Engineer: The target is small ribosomal subunit protein uS5, or possibly one domain of it. Where does the nanobody sit?

Analyst: Across an N-terminal loop, a patch of strands and a neighbouring helix. All structures and outcomes here are computed, so better and worse reflect predictions, not measured binding.

Engineer: The target sequence is: MNYYQQPEREFNETVVQINRISKKTKGGNQIRFGAVIVLGDKKGKVGMGISKATDVRNAIRKAIEDAKKNMITITMKGTTIPYSVISKMGASKVLLKPAPPGSGIIAGGPMRVVLESSGLRDVVGKTLGGSSKIGSVRATIQALQMTSKLKDKKDYQRDQKSNKKEEKKNV

The starting nanobody, our first reference, is: QVQLVESGGGLVQAGGSLRLSCAASGSLSGVLMEGWYRQAPGKQRELVAAIILGDYRLYADSVKGRFTLSRDNAKNTVYLQMNSLKPEDTAVYYCNVFQKRDYWGQGTQVTVSS

Numbering runs sequentially along each chain, without an antibody scheme. The first variant changes binder Ile52 to Thr, Gly54 to Tyr and Asp102 to Gly. In CDR2, Ile52 touches target Val15, Ile18 and Ile60, while Gly54 grazes target Asn2 and Tyr4. CDR3's Asp102 forms a salt bridge with target Arg57.

Analyst: Predicted affinity falls sharply, and no reliable placement emerges. Shrinking a hydrophobic contact, removing a salt bridge and adding bulk could each contribute.

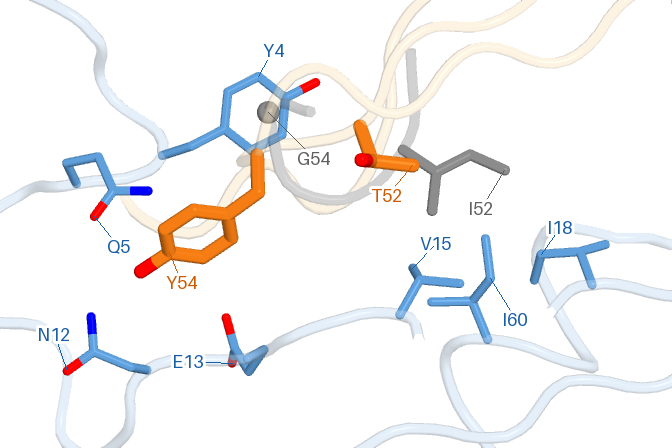
Gly54 to Tyr and Ile52 to Thr on the reference pose near target Tyr4, Val15, Ile18 and Ile60, with old side chains gray, new ones orange and target residues blue. The close-ups each come from a single predicted structure, whose polar contacts are dashed; the text counts only contacts that most of the models share.

Engineer: What about Val31 to Thr with Gln99 to Met? Val31, in CDR1, touches target Tyr3 and Tyr4, and its backbone hydrogen-bonds to target Arg9. Gln99 has no lasting contact.

Analyst: Predicted affinity rises, and both mutations enter the reference. Thr31 keeps the target Tyr4 and Arg9 contacts, while Met99 stays off the target. Nothing is gained in contacts, so they don't explain the improvement.

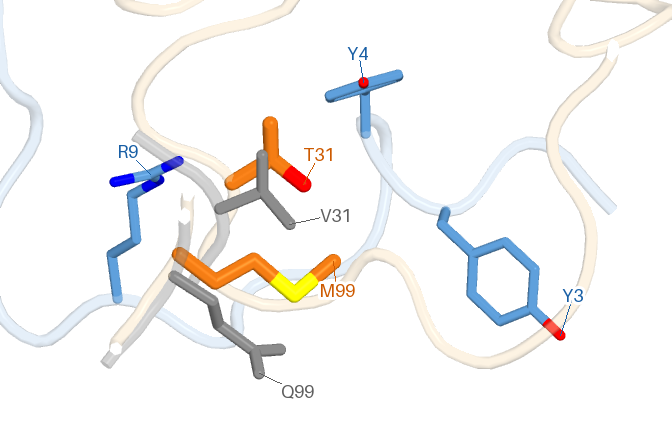
Val31 to Thr and Gln99 to Met, with target Tyr3, Tyr4 and Arg9.

Engineer: Take Gly30 to Glu, Thr31 to Glu and Glu34 to Met. Gly30 brushes target Arg9, Thr31 meets target Tyr4 and Arg9, and Glu34 lies against that tyrosine and hydrogen-bonds to it.

Analyst: This is expected to hurt badly, and the binder's position becomes uncertain. Methionine cannot match glutamate's hydrogen bonding, though the added charges may also matter.

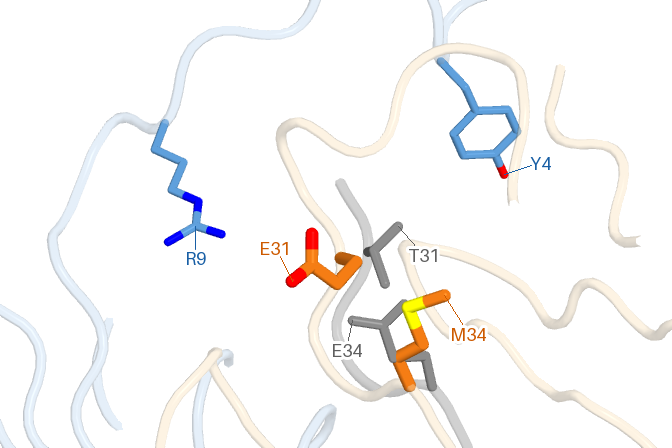
Thr31 to Glu and Glu34 to Met, with target Tyr4 and Arg9.

Engineer: And Ser29 to Phe with Asp55 to Glu? Ser29 hydrogen-bonds to target Glu8, while binder Asp55 has no regular partner.

Analyst: Binding is far less likely, by the model, which settles on no arrangement. Losing serine's hydroxyl is one possible cause.

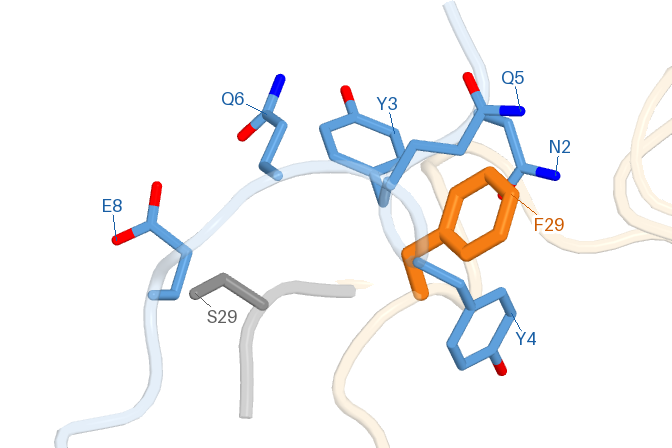
Ser29 to Phe on the reference pose, near target Tyr3, Tyr4 and Glu8.

Engineer: Consider Tyr56 to Ile, Leu58 to Phe and Asp102 to Ala. Tyr56 touches target Val15 and Ile18, hydrogen-bonding to the latter's backbone. Leu58 meets target Ile18 and Phe33, and Asp102 pairs with target Arg57.

Analyst: Predicted affinity is much lower, with no trustworthy pose. Isoleucine and alanine lack their predecessors' polar groups, which could cost both the hydrogen bond and the salt bridge.

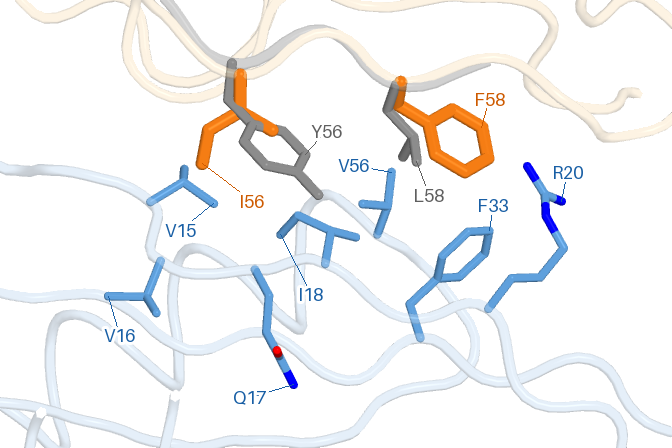
Tyr56 to Ile and Leu58 to Phe on the reference pose, near target Val15, Ile18 and Phe33.

Engineer: How about Ser29 to Phe, Thr31 to Val and Glu34 to Met? Ser29 bonds to target Glu8, the other two touch target Tyr4, and Thr31 also reaches target Arg9.

Analyst: It is expected to be a weaker binder. Phe29 only skims target Arg9, and Val31 and Met34 lose steady contact. Valine made contacts here at the start, so its new neighbours may be responsible.

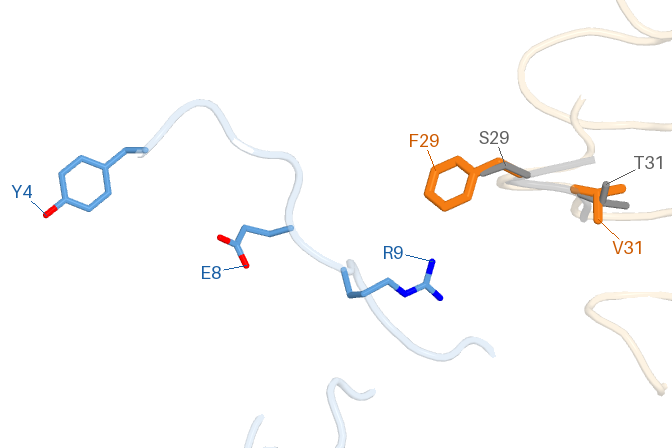
Thr31 to Val and Ser29 to Phe, with target Tyr4, Glu8 and Arg9.

Engineer: Suppose we change Ile52 to Arg and Phe98 to Thr. Ile52 sits against target Val15, Ile18 and Ile60, and CDR3's Phe98 against target Arg57 and Arg61.

Analyst: Predicted affinity falls steeply, leaving the docking unresolved. Arginine probably suits that hydrophobic patch poorly, although its effect cannot be separated from threonine's.

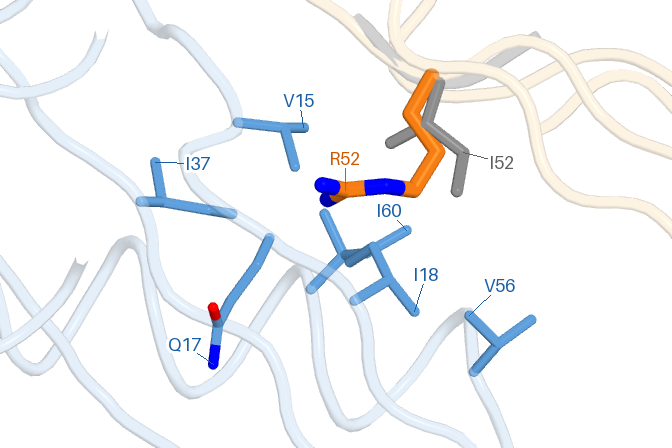
Ile52 to Arg on the reference pose, near target Val15, Ile18 and Ile60.

Engineer: What of Asp55 to Ser, Leu58 to Phe and Phe98 to Pro? Binder Asp55 lacks a partner, Leu58 touches target Ile18 and Phe33, and Phe98 touches target Arg57 and Arg61.

Analyst: Predicted affinity is higher, so all three join the reference. Phe58 keeps both partners, perhaps covering them more fully, Pro98 retains target Arg57, and Ser55 stays free. Binder Gly30 gains a backbone-to-backbone hydrogen bond with target Tyr4, and binder Asn96 replaces Tyr37 in bonding to target Arg57. Binder Leu32 moves from target Ile64 to Ile60, and Thr31 releases target Arg9. No single mutation can take the credit.

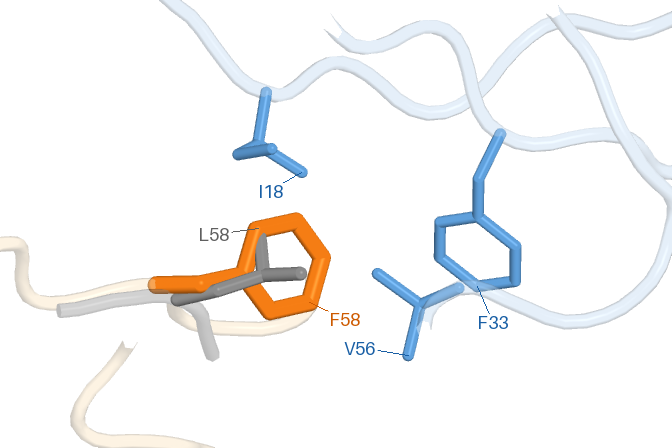
Leu58 to Phe, with target Ile18, Phe33 and Val56.

Engineer: Now Glu34 to Met, Tyr56 to Leu and Phe58 to Leu. Glu34 hydrogen-bonds to target Tyr3 and Tyr4. Tyr56 lies along target Val15, Gln17 and Ile18, bonding to the backbone, and Phe58 covers target Ile18 and Phe33.

Analyst: The variant is expected to be a much weaker binder, and the model cannot place it with confidence. Removing hydrogen-bonding groups from two parts of the interface is a plausible cause.

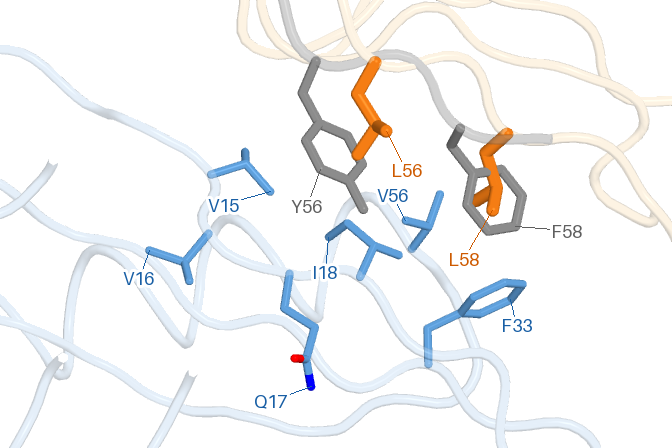
Tyr56 to Leu and Phe58 to Leu, with target Val15, Gln17, Ile18 and Phe33.

Engineer: And Leu28 to Ile, Ser29 to Trp and Phe58 to Leu? Leu28 touches target Tyr3, Ser29 brushes target Tyr3 through Gln6, and Phe58 meets target Ile18 and Phe33.

Analyst: Predicted affinity is lower. Neither Ile28 nor Trp29 holds a contact, and Leu58 keeps only target Ile18. Binder Gly30 and Glu34 lose hydrogen bonds to target Tyr4, suggesting that CDR1 fits less closely.

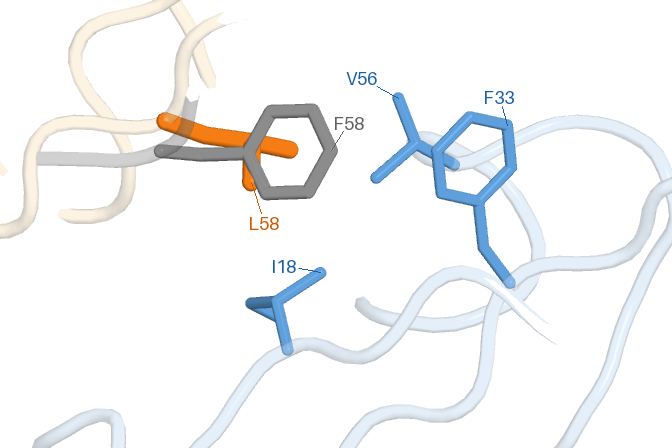
Phe58 to Leu, with target Ile18, Phe33 and Val56.

Engineer: What happens with Thr31 to Ile and Asn96 to Trp? Thr31 rests against target Tyr4, and CDR3's Asn96 hydrogen-bonds to target Arg57.

Analyst: Predicted affinity drops a long way. Ile31 touches target Tyr3 and Tyr4, and Trp96 meets target Val56. But the asparagine's hydrogen bond goes, as do Gly30's backbone bond and binder Leu32's contacts with the target helix. The added bulk may displace more useful interactions than it creates.

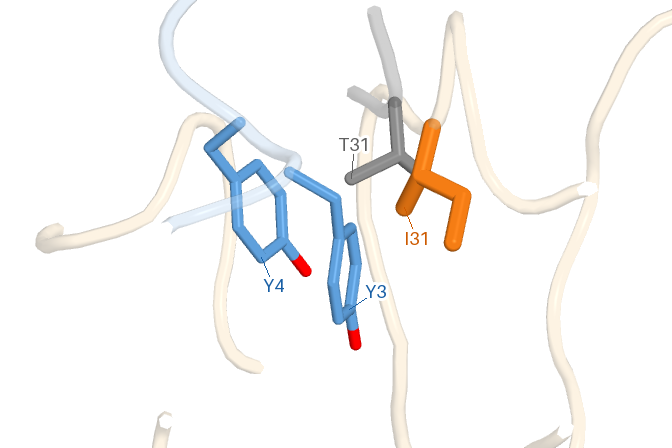
Thr31 to Ile, with target Tyr3 and Tyr4.

Engineer: Take Ile51 to Leu with Leu53 to Lys, both in CDR2. Ile51's backbone hydrogen-bonds to target Tyr4, and Leu53 touches target Glu13 and Val15.

Analyst: The pair is expected to hurt. Lys53 forms a salt bridge with target Glu13, but leaves Val15 and approaches the like-charged Arg9. Leu51 and Gly30 lose their bonds to target Tyr4. The new charge pair apparently cannot offset those costs.

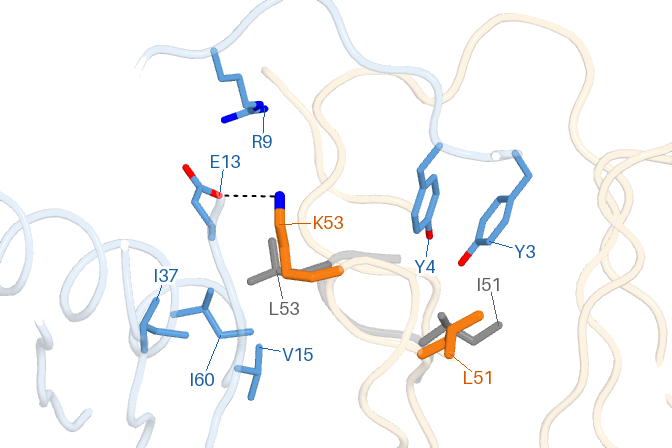
Leu53 to Lys and Ile51 to Leu, with target Tyr4, Arg9, Glu13 and Val15.

Engineer: How about Ile52 to Thr with Gly54 to Asn? Ile52 spans target Val15, Ile18 and Ile60, and Gly54 lightly meets target Asn2 and Tyr4.

Analyst: By the model, this is much less likely to bind. Asn54 touches target Thr14 and bonds to the Val15 backbone, but Thr52 keeps only target Val15, and binder Gly30 and Thr31 release target Tyr4. Threonine may be too small and polar to bridge strand and helix.

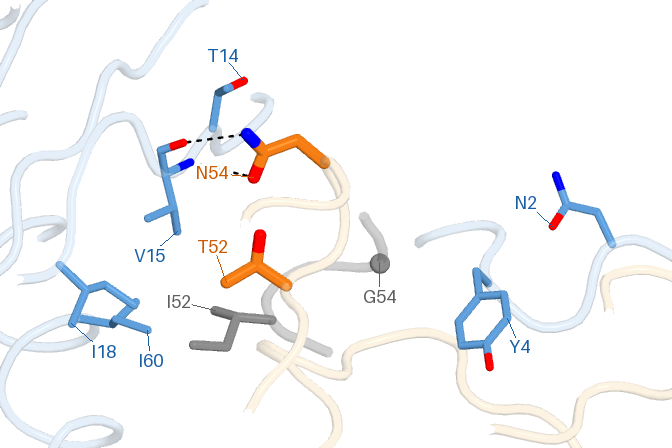
Ile52 to Thr and Gly54 to Asn, with target Thr14, Val15, Ile18 and Ile60.

Engineer: And just Glu34 to Met with Phe58 to Leu? Glu34 bonds to target Tyr3 and Tyr4, and Phe58 touches target Ile18 and Phe33.

Analyst: Predicted affinity is far lower. The binder shifts, Met34 makes no lasting contact, and Leu58 loses target Phe33. Earlier references tolerated Leu58, whereas every Met34 variant fares worse, so I suspect the missing carboxylate.

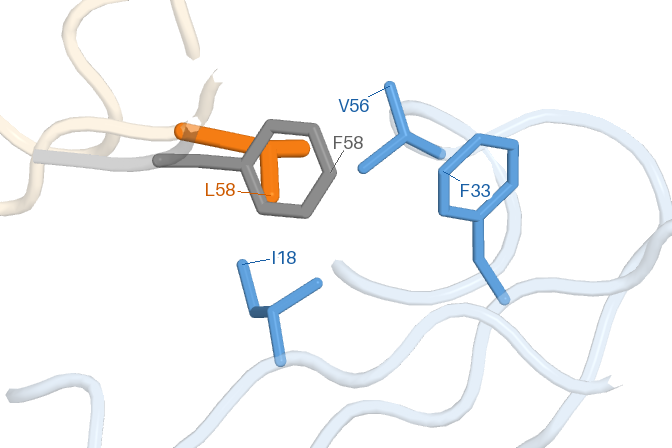
Phe58 to Leu, with target Ile18, Phe33 and Val56.

Engineer: Consider Leu28 to Ser and Thr31 to Ser. They touch target Tyr3 and Tyr4, respectively.

Analyst: That is expected to hurt greatly. Neither serine stays in contact, and binder Gly30 and Glu34 lose hydrogen bonds to target Tyr4. Nonpolar contact with the rings probably helps position those bonds.

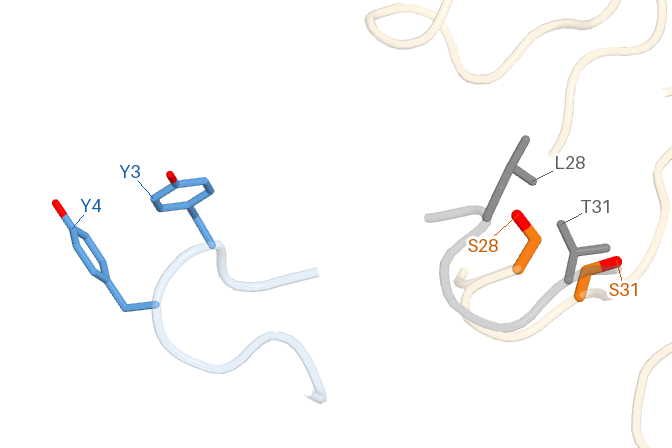
Leu28 to Ser and Thr31 to Ser, with target Tyr3 and Tyr4.

Engineer: What about Gly30 to Asp with Thr31 to Phe? Gly30 shares a backbone hydrogen bond with target Tyr4, which Thr31 also touches.

Analyst: The model expects a far weaker binder. The pose moves: Asp30 forms a salt bridge with target Arg61, and Phe31 meets target Gln5, Gln6 and Pro7. Both abandon target Tyr4, and the replacements seem a poor trade.

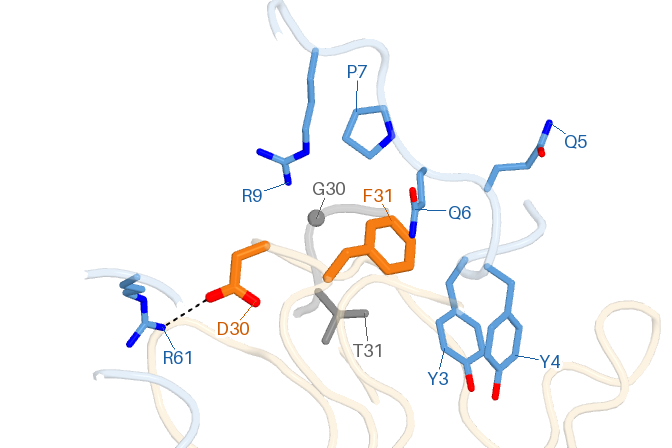
Gly30 to Asp and Thr31 to Phe, with target Tyr4, Gln5, Gln6, Pro7 and Arg61.

Engineer: And Ser29 to Asp with Gly30 to Thr? Ser29 skims target Tyr3 through Gln6, and Gly30 bonds to the target's Tyr4 backbone.

Analyst: Predicted affinity falls. Asp29's backbone bonds to target Gln6, but Thr30 only grazes target Met1 and Gln6. Binder Leu28, Thr31 and Glu34 lose interactions with the target's tyrosines. Glycine may allow a close backbone approach that a side chain obstructs.

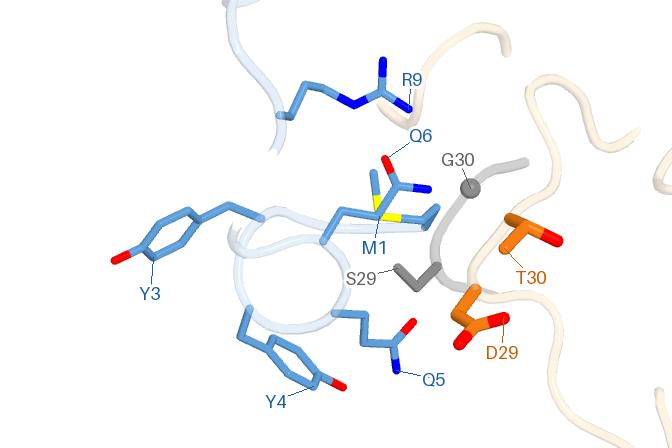
Ser29 to Asp and Gly30 to Thr, with target Met1, Tyr3, Tyr4 and Gln6.

Engineer: Suppose we combine Thr31 to Phe with Ile51 to Leu. Thr31 touches target Tyr4, and Ile51's backbone bonds to it.

Analyst: Predicted affinity is much lower. Phe31 still meets target Tyr4, but Leu51, Gly30 and Glu34 lose hydrogen bonds to it, and Leu28 leaves target Tyr3. The larger ring may crowd this network, though Leu51 could share the blame.

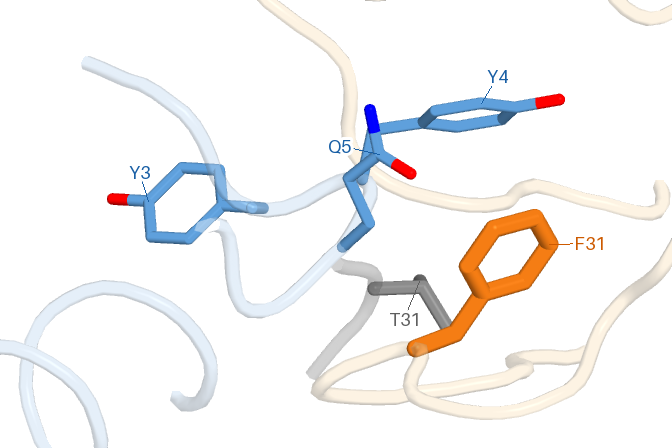
Thr31 to Phe, with target Tyr3, Tyr4 and Gln5.

Engineer: Which design is best overall?

Analyst: The reference carrying Val31 to Thr, Asp55 to Ser, Leu58 to Phe, Phe98 to Pro and Gln99 to Met. Its interface is modelled with confidence, and its predicted affinity is far higher than the starting nanobody's.

Its sequence is: QVQLVESGGGLVQAGGSLRLSCAASGSLSGTLMEGWYRQAPGKQRELVAAIILGSYRFYADSVKGRFTLSRDNAKNTVYLQMNSLKPEDTAVYYCNVPMKRDYWGQGTQVTVSS

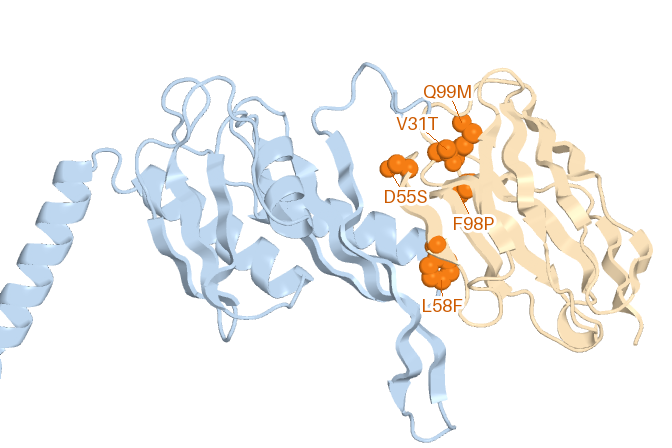
The whole final complex, target pale blue and binder pale orange, with side chains that differ from the start as orange spheres.

Engineer: So what does this target want from a binder?

Analyst: The predictions favor three contact regions, though mutations always come in groups, so individual roles are inferred. Around target Tyr3 and Tyr4, they favor nonpolar contact from binder Leu28, a compact Thr31, and hydrogen bonds from Glu34, framework Arg71 and the backbones of Gly30 and Ile51.

Over target Val15, Ile18, Phe33 and Ile60, they favor hydrophobic binder residues Ile52, Leu53 and Phe58, with Tyr56 adding a hydrogen bond to the strand's backbone. Along the target helix, binder Leu32, Met33 and Pro98 supply packing, while polar Asn96 and acidic Asp102 engage target Arg57.

The predictions argue against bulk at binder positions 29 to 31, removing the carboxylate at 34, and polar or charged side chains at 52. They also discourage new salt bridges that come at the expense of the network around target Tyr4.